Mutating a nanobody against a Maribacter SprT-like protein

The target, a SprT-like domain-containing protein from Maribacter sp.: MKKKKIDIPIYGGDLTIYHSKTLKYVRKKHKLVSTNGFDAITFRTYAKNGYARYYLAFKKDVDAGIIAHEALHIVSFIFQDYKIKFQLKNDEPQCYLLEWIVKQVHEFIDEK

The starting binder, a 122-residue nanobody: QVQLQESGGGLVQAGGSLRLSCAASGNTSGINFMGWYRQAPGKERELVAGIFSGGGTLYADSVKGRFTISRDNAKNTVYLQMNSLKPEDTAVYYCAVSRTGNIFVPGDKHYWGQGTQVTVSS

Predicted structure:
Amino acid sequence: MKKKKIDIPIYGGDLTIYHSKTLKYVRKKHKLVSTNGFDAITFRTYAKNGYARYYLAFKKDVDAGIIAHEALHIVSFIFQDYKIKFQLKNDEPQCYLLEWIVKQVHEFIDEK
Amino acid sequence: QVQLQESGGGLVQAGGSLRLSCAASGNTSGINFMGWYRQAPGKERELVAGIFSGGGTLYADSVKGRFTISRDNAKNTVYLQMNSLKPEDTAVYYCAVSRTGNIFVPGDKHYWGQGTQVTVSS
């Protein structure tokens, strides 16, 4: 099991990425409900002061489509927490954030 | 501040149907997600089906095609239609609501129903 914690630029909070054979450790550590039937999951927690922590966890064999799917959930959580609206005519903010998250995931997968 | 009243559980033979209901009352403003979880003896609580305020749904793989979730926003009520029931569907079914859509993290919300027993005999 590998993990990496990254501060989120611009918006605040942090992102923790887990990469493992199973989601068992993540489920037990964060007291989640059963993750059976999911190859990847996204969730968030908050510190007492409201500091947001975002989590992306996936199995070693997920594809780029699943990674992009979960990354979009992180974008949505961040925008919800910072009260930023998804806009169709000005979509570059959500697109750049999504691109950044996907890049962090791929860089992490390539690390030793 | 949110009270959940579940109904519709019981004993049914395999292949049968049940319809669960959960009515939310109290401070219901801002509820984004309503859903059903289940827990069989000796097993972890698992998500069965959920519906978001915008109408999006999700289902566990084990119930796709057999269970249908629906929501009456005027009544703040969620329904789970369970068809083609199998003995492995036997569990206590819990209604839950969330303002955040954070569907894997149960502990922060304490907006859970008391549970209703569903028993499917073979």
């Amino acid at each position: 099991m590998k993990k990496k914690k990254i501060d989120i630029p611009i918006y605040g909070g942090d992102l923790t990425i887990y990469h493992s054979k199973t989601l068992k450790y993540v489920r037990k550590k964060h007291k989640l409900v059963s993750t059976n039937g999911f190859d990847a999951i996204t969730f968030r927690t908050y510190a007492k002061n409201g500091y947001a922590r975002y989590y992306l966890a996936f199995k070693k064999d997920v594809d780029a489509g699943i990674i992009a799917h979960e990354a979009l959930h992180i974008v949505s959580f961040i925008f919800q927490d910072y009260k930023i609206k998804f806009q169709l005519k000005n979509d570059e903010p959500q697109c750049y954030l999504l691109e950044w998250i996907v890049k962090q995931v791929h860089e992490f997968i390539d690390e030793k | 501040q949110v009270q959940l009243q579940e109904s519709g559980g019981g004993l049914v033979q395999a292949g049968g149907s049940l319809r669960l209901s959960c009515a939310a009352s109290g401070n219901t403003s801002g509820i984004n997600f309503m859903g059903w979880y289940r827990q069989a003896p000796g097993k972890e609580r698992e998500l069965v089906a959920g519906i978001f305020s915008g109408g999006g749904t999700l289902y566990a793989d084990s119930v796709k095609g057999r269970f249908t979730i629906s929501r009456d926003n005027a009544k703040n009520t969620v329904y789970l239609q369970m068809n083609s029931l199998k003995p492995e569907d036997t569990a206590v079914y819990y209604c839950a609501v969330s303002r955040t859509g954070n569907i894997f993290v149960p502990g922060d919300k304490h907006y859970w129903g008391q549970g209703t027993q569903v028993t499917v005999s073979s």

The site on the target spans a loop stretch (Lys31 to Thr35, and Phe38), strand residues (Ile41 and Phe43 to Tyr46) and helix residues (Arg27, His30, Phe77 and Gln80). All structures and binding effects here are computed estimates that only experiments could confirm.

Numbering is sequential along each chain, not an antibody scheme. Every mutation is in the binder, and each mutant is compared with the parent sequence, the best design so far. The first parent has no reliably modelled position on the target.

Would Gly101→Met + Asn102→Gln bind the target more weakly than the parent sequence, or more strongly?

Result: More weakly, by prediction. Both mutations enlarge side chains in CDR3, the third binding loop. Neither parent nor mutant docks convincingly, so contacts cannot explain the decline.

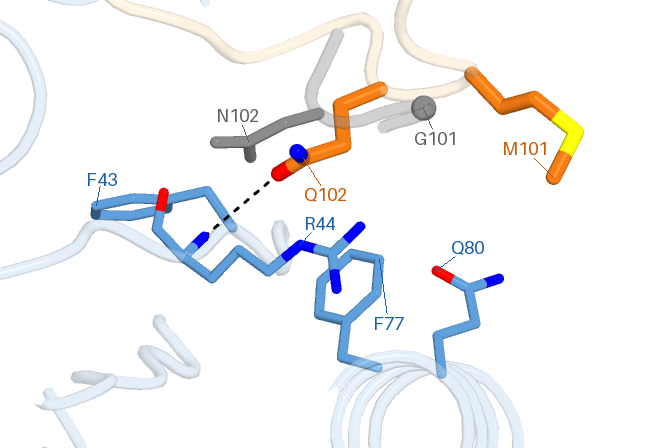
Gly101→Met + Asn102→Gln near target Phe43, Arg44, Phe77 and Gln80, with old side chains gray, new ones orange and target residues blue. The close-ups each come from a single predicted structure, whose polar contacts are dashed; the description keeps to bonds found in a majority of the models.

If you tried Arg99→Met in CDR3, what would you anticipate?

Result: A predicted improvement, and the mutation is kept. The nanobody now takes a defined pose, although Met99 makes no lasting target contact. Replacing a positive charge with a nonpolar side chain may help the loop adopt a suitable shape.

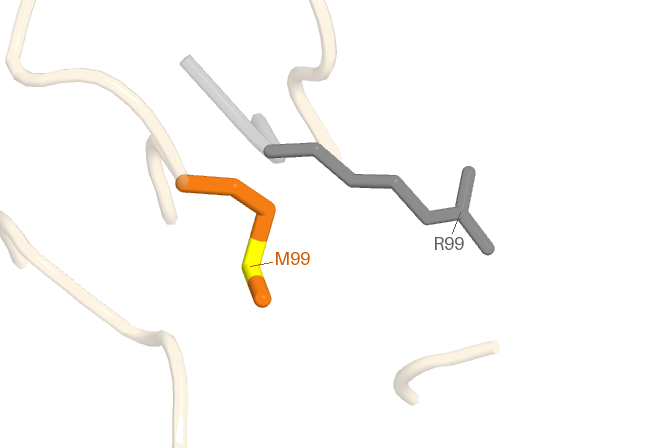
Arg99→Met, with no target residue close enough to draw.

Is Gly54→Asp + Gly56→Met + Lys109→Gly a poorer binder than the parent sequence?

Result: No, it is modelled as equivalent, and the parent stays. The two CDR2 positions and CDR3 position 109 lack steady target contacts before and after. Binder Asn102 gains packing against target Arg44, to no evident benefit.

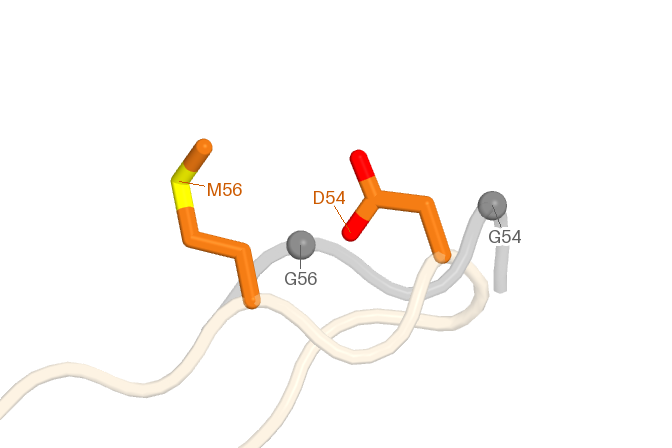
Gly54→Asp and Gly56→Met, with no target residue within drawing range.

Does Asn102→Val bring about stronger binding?

Result: No, predicted binding weakens greatly, and the pose becomes uncertain. In the parent, Asn102 lies against target Phe43 and Phe77 and hydrogen-bonds to the backbone of target Arg44. Valine is branched and has no polar side-chain group, so it probably cannot reproduce that fit.

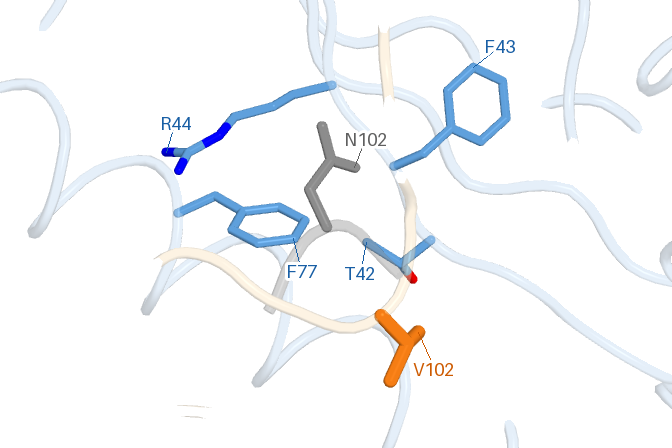
Asn102→Val overlaid on the parent's pose, beside target Phe43, Arg44 and Phe77.

Is binding impaired by Asn32→Thr + Gly101→Leu + Phe104→Asp?

Result: Yes, severely in the model, which finds no dependable pose. Binder Asn32, in CDR1, and Gly101 only graze target Gln80 and Phe77, respectively. Phe104, however, nestles among target Leu32, Val33, Thr35, Phe38 and Ile41, and shares a backbone hydrogen bond with Val33. A charge in that greasy patch is a likely culprit, though it is not tested alone.

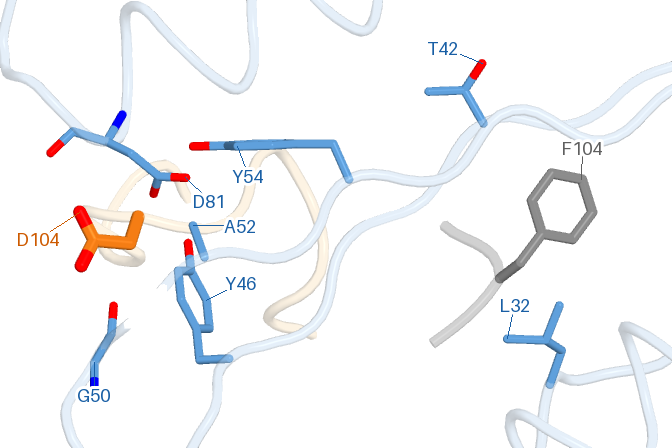
Phe104→Asp overlaid on the parent's pose, with target Leu32, Thr42 and Tyr46 among the residues drawn.

Would Gly101→Leu + Ile103→Pro + Phe104→Leu be a stronger or a weaker candidate?

Result: Much weaker, the prediction suggests, with no clear docking. Leucine keeps position 104 hydrophobic but lacks the broad ring. Proline also constrains the backbone at 103, where isoleucine just brushes target Val33. Any of the three could contribute.

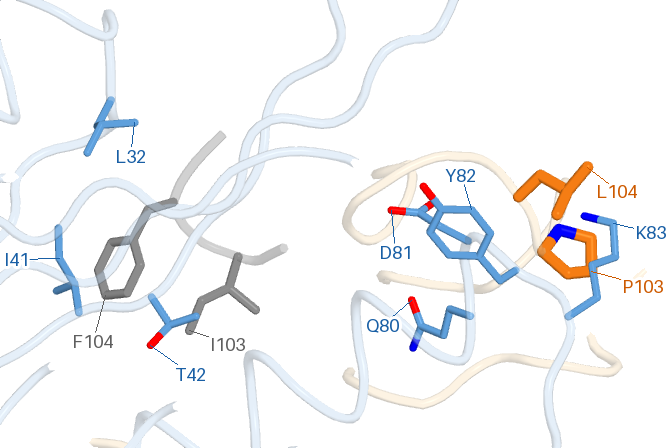
Ile103→Pro and Phe104→Leu overlaid on the parent's pose, near target Leu32, Ile41 and Gln80.

Would Ser29→Phe + Val105→Tyr bind more weakly or more strongly?

Result: Probably neither; the estimates are roughly equal, so the parent stays. In CDR3, Val105 touches only target Phe43, whereas tyrosine also reaches Leu32 and Thr45. Binder Phe104 loses its contact with target Leu32, perhaps offsetting the gain. CDR1 position 29 makes no steady contact either way.

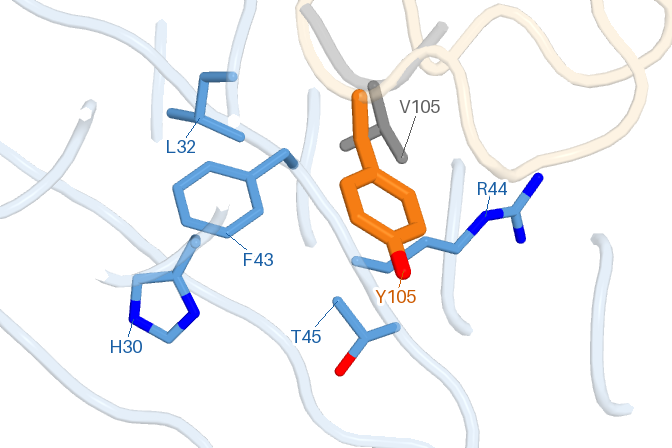
Val105→Tyr beside target Leu32, Phe43 and Thr45.

What would you anticipate from Thr100→Ser?

Result: A steep predicted decline, with no settled pose. This CDR3 threonine hydrogen-bonds to target Gln80 through its backbone, which serine could also do, so the contact does not explain the loss. The missing methyl group may help shape the loop.

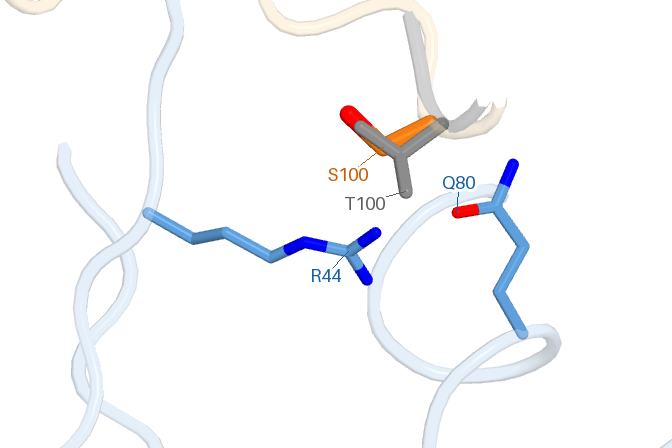
Thr100→Ser overlaid on the parent's pose, near target Arg44 and Gln80.

Is Gly101→Met + Ile103→Leu + Phe104→Leu a poorer binder?

Result: Yes, far poorer by computation, and its placement is unreliable. Even without a proline, this combination gives up Phe104's close fit around the target's Leu32 to Phe38 loop. Hydrophobicity alone may not suffice, though bulk at 101 or the swap at 103 could share the blame.

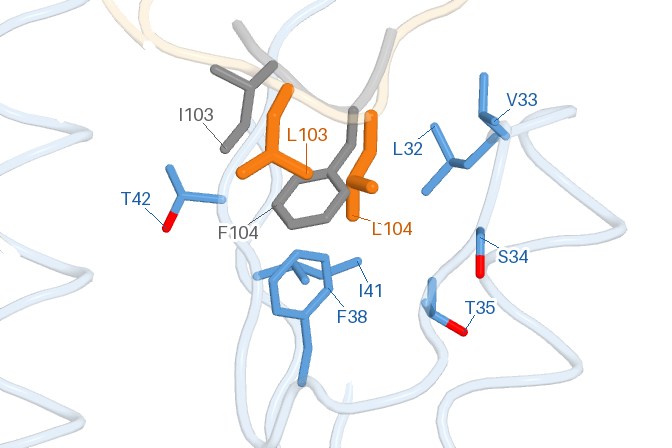
Ile103→Leu and Phe104→Leu by target Leu32, Val33, Phe38 and Ile41.

Does Gly101→Pro strengthen binding?

Result: No, modelled binding weakens. Proline presses against target Phe77, which glycine hardly reaches, but binder Thr100 loses its hydrogen bond to target Gln80 and binder Asp61 leaves target Gly37. Glycine's flexibility may be worth more than the added packing.

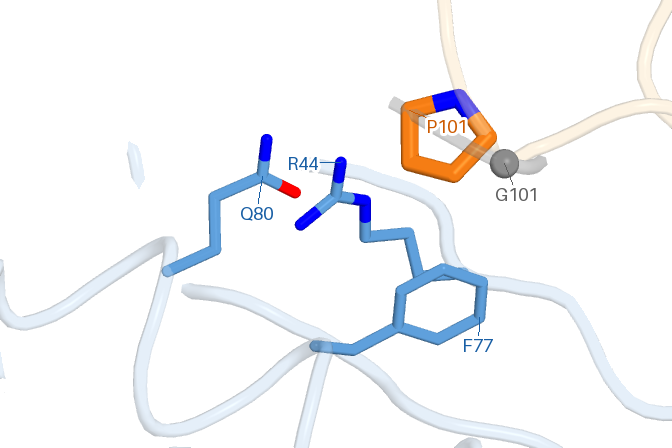
Gly101→Pro near target Arg44, Phe77 and Gln80.

Is binding impaired by Leu58→Phe + Asn102→Trp?

Result: Yes, the model has it badly impaired, without a trustworthy pose. Leu58, in CDR2, rests on target Phe38 in the parent. Tryptophan is probably too large for Asn102's place against the target strand, but the effects of the two mutations cannot be separated.

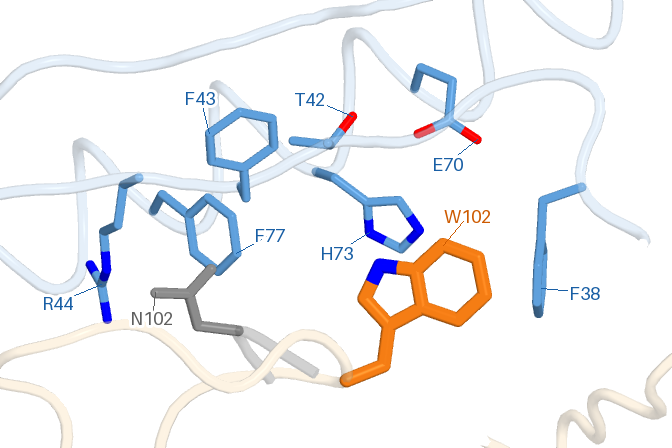
Asn102→Trp overlaid on the parent's pose, among target Phe38, Phe43, Arg44 and Phe77.

Would Leu58→Gly + Gly101→Gln + Asn102→Val be a stronger or a weaker candidate?

Result: Weaker, as computed. The pose shifts, and Gln101 takes over Asn102's contacts with target Phe43, Phe77 and the Arg44 backbone. Val102 only skims target Phe38, Gly58 leaves it, and binder Ile103 gains packing on target Leu32, Phe38 and Ile41. Binder Arg45, Asp61 and Thr100 lose their holds on target Ser34, Gly37 and Gln80. The decline is smaller than with Asn102→Val alone, hinting that this spot favors an amide.

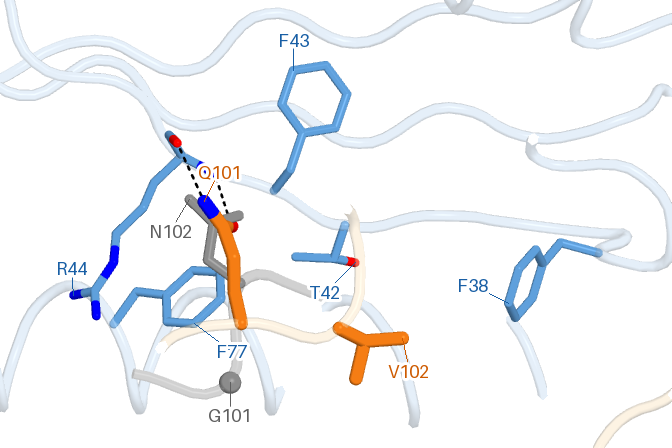
Gly101→Gln and Asn102→Val beside target Phe38, Phe43, Arg44 and Phe77.

Would Leu58→Phe + Phe104→Asp + Asp108→Asn bind more weakly or more strongly?

Result: Far more weakly, the model predicts, and no firm pose emerges. Besides enlarging the residue on target Phe38, this mutant again puts a charge in the hydrophobic patch. It also removes the charge behind CDR3 Asp108's salt bridge with target Arg44. Their separate costs are unknown.

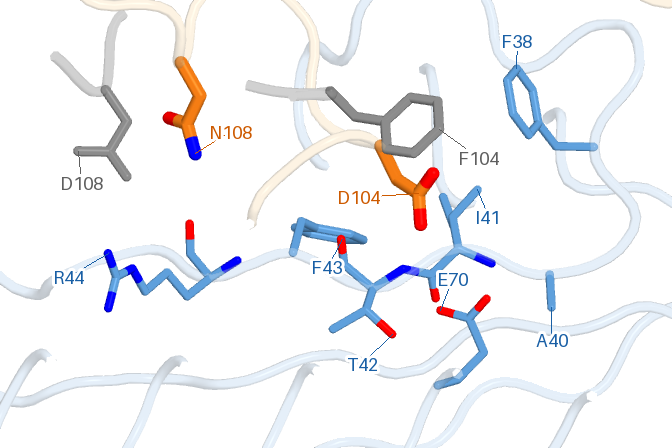
Phe104→Asp and Asp108→Asn overlaid on the parent's pose, near target Phe38, Ile41 and Arg44.

What would you anticipate from Gly56→Met + Val105→Tyr + Lys109→Gly?

Result: A predicted improvement, and all three are carried forward. Tyr105 again spreads across target Leu32, Phe43 and Thr45, while Met56 and Gly109 make no steady contact. Binder Trp112 gains target Val33, although binder Leu58, Asp61 and Thr100 lose contact with target Phe38, Gly37 and Gln80. This time Phe104 keeps target Leu32, which may matter. Each mutation appeared earlier in a neutral mutant, so none earns sole credit.

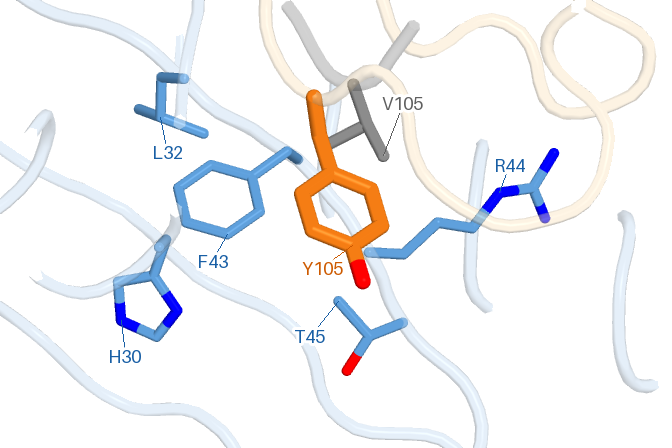
Val105→Tyr with target His30, Leu32, Phe43 and Thr45.

Is Asn32→Leu + Asp108→Pro a poorer binder than the new parent sequence?

Result: No, it is predicted to be better, and both are kept. Binder position 32 lightly touches target Arg44 and Gln80 before and after. Asp108 no longer holds a steady salt bridge in this parent, and Pro108 makes no steady contact either. The contacts leave the gain unexplained, though proline may stiffen CDR3 usefully.

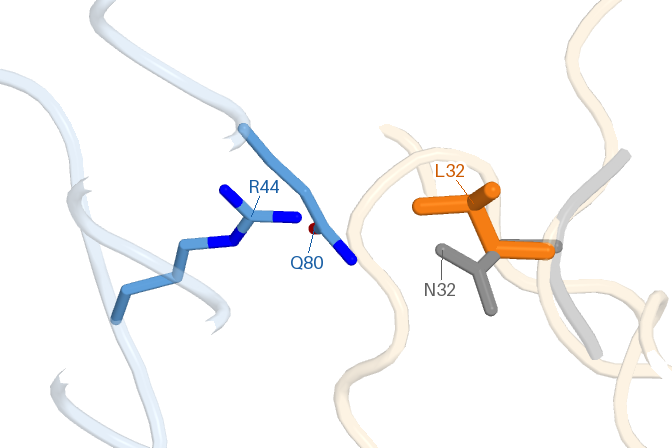
Asn32→Leu near target Arg44 and Gln80.

Does Gly101→Leu + Phe104→Leu + Tyr105→Val bring about stronger binding?

Result: No, computed binding falls sharply, and the docking becomes doubtful. The mutant removes both rings that cover the target's hydrophobic surface around Leu32, and adds bulk where Gly101 skims target Arg44 and Phe77. Lost packing and crowding are both plausible causes.

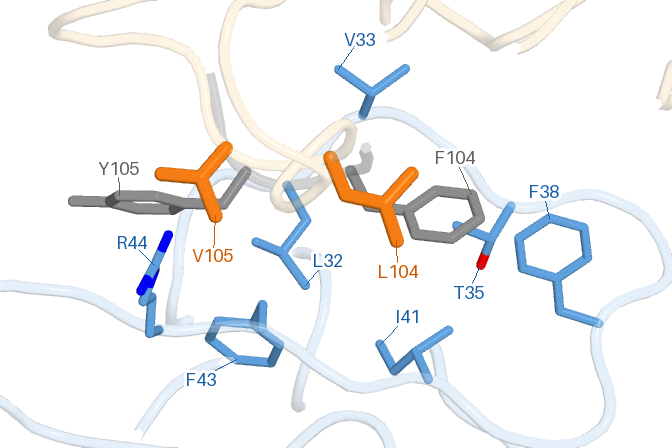
Phe104→Leu and Tyr105→Val by target Leu32, Val33, Phe38 and Phe43.

Is binding impaired by Leu58→Met + Pro106→Glu?

Result: Yes, heavily, according to the prediction. Leu58 is back on target Phe38 in this parent, and methionine keeps that contact. In CDR3, Pro106 lightly touches target Lys31, Leu32 and Val33, whereas glutamate packs against Val33 alone. A charge beside that nonpolar residue, or lost loop rigidity, may be responsible, but neither mutation is isolated.

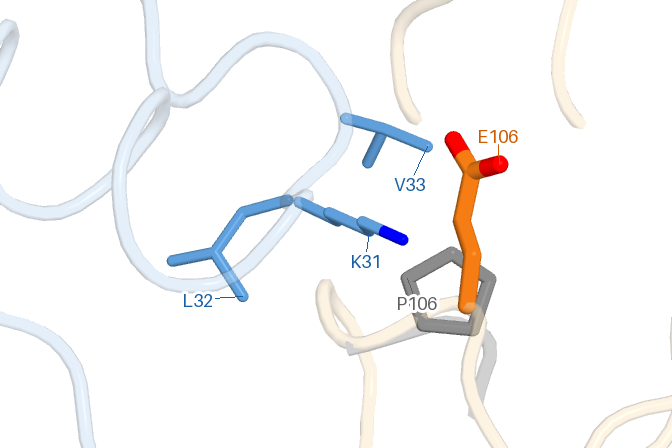
Pro106→Glu next to target Lys31, Leu32 and Val33.

Would Gly54→Asp be a stronger or a weaker candidate?

Result: Neither; it is modelled as equivalent and is not kept. This CDR2 position has no steady target contact with either residue, which probably explains its tolerance.

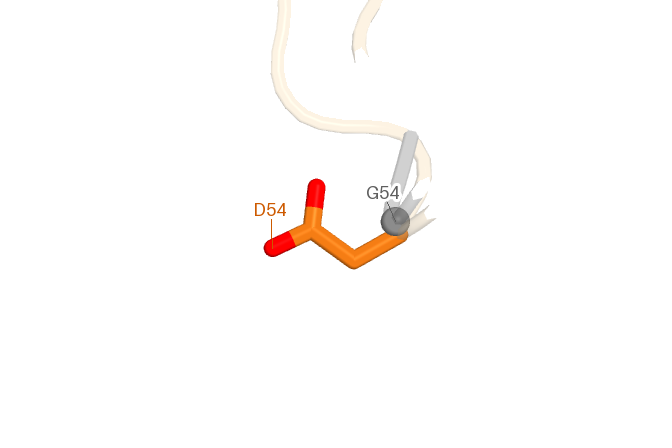
Gly54→Asp, with no target residue near enough to show.

The best design overall carries Asn32→Leu + Gly56→Met + Arg99→Met + Val105→Tyr + Asp108→Pro + Lys109→Gly. It has a confidently modelled interface and is predicted to bind far better than the start.

Its sequence: QVQLQESGGGLVQAGGSLRLSCAASGNTSGILFMGWYRQAPGKERELVAGIFSGGMTLYADSVKGRFTISRDNAKNTVYLQMNSLKPEDTAVYYCAVSMTGNIFYPGPGHYWGQGTQVTVSS

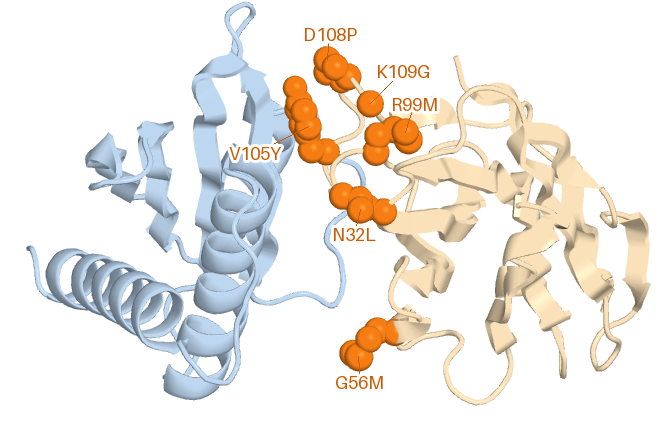
The final complex, with the target pale blue, the binder pale orange and side chains that differ from the start as orange spheres.

What does this target want from a binder? The predictions favor a CDR3 with two neighboring aromatic residues: Phe104 on target Leu32, Val33, Thr35, Phe38 and Ile41, with a backbone hydrogen bond to Val33, and Tyr105 on target Leu32, Phe43 and Thr45. They also favor the small amide of Asn102 and the threonine at 100, both hydrogen-bonded to target Arg44 in the final model, with glycine between them.

Around this core, binder Leu58 offers a nonpolar side chain to target Phe38. In the binder's framework, Tyr37 and Trp112 cover target Val33, Glu44 forms a salt bridge with target Arg27, and Arg45 pairs backbones with target Ser34. Positions without steady contacts matter too, as the preference for methionine over arginine at 99 shows.

The predictions argue against serine at 100, proline at 101 and valine at 102. On the weaker evidence of combined mutations, they also discourage bulk at 101 or 102, a smaller or charged residue at 104, and glutamate at 106.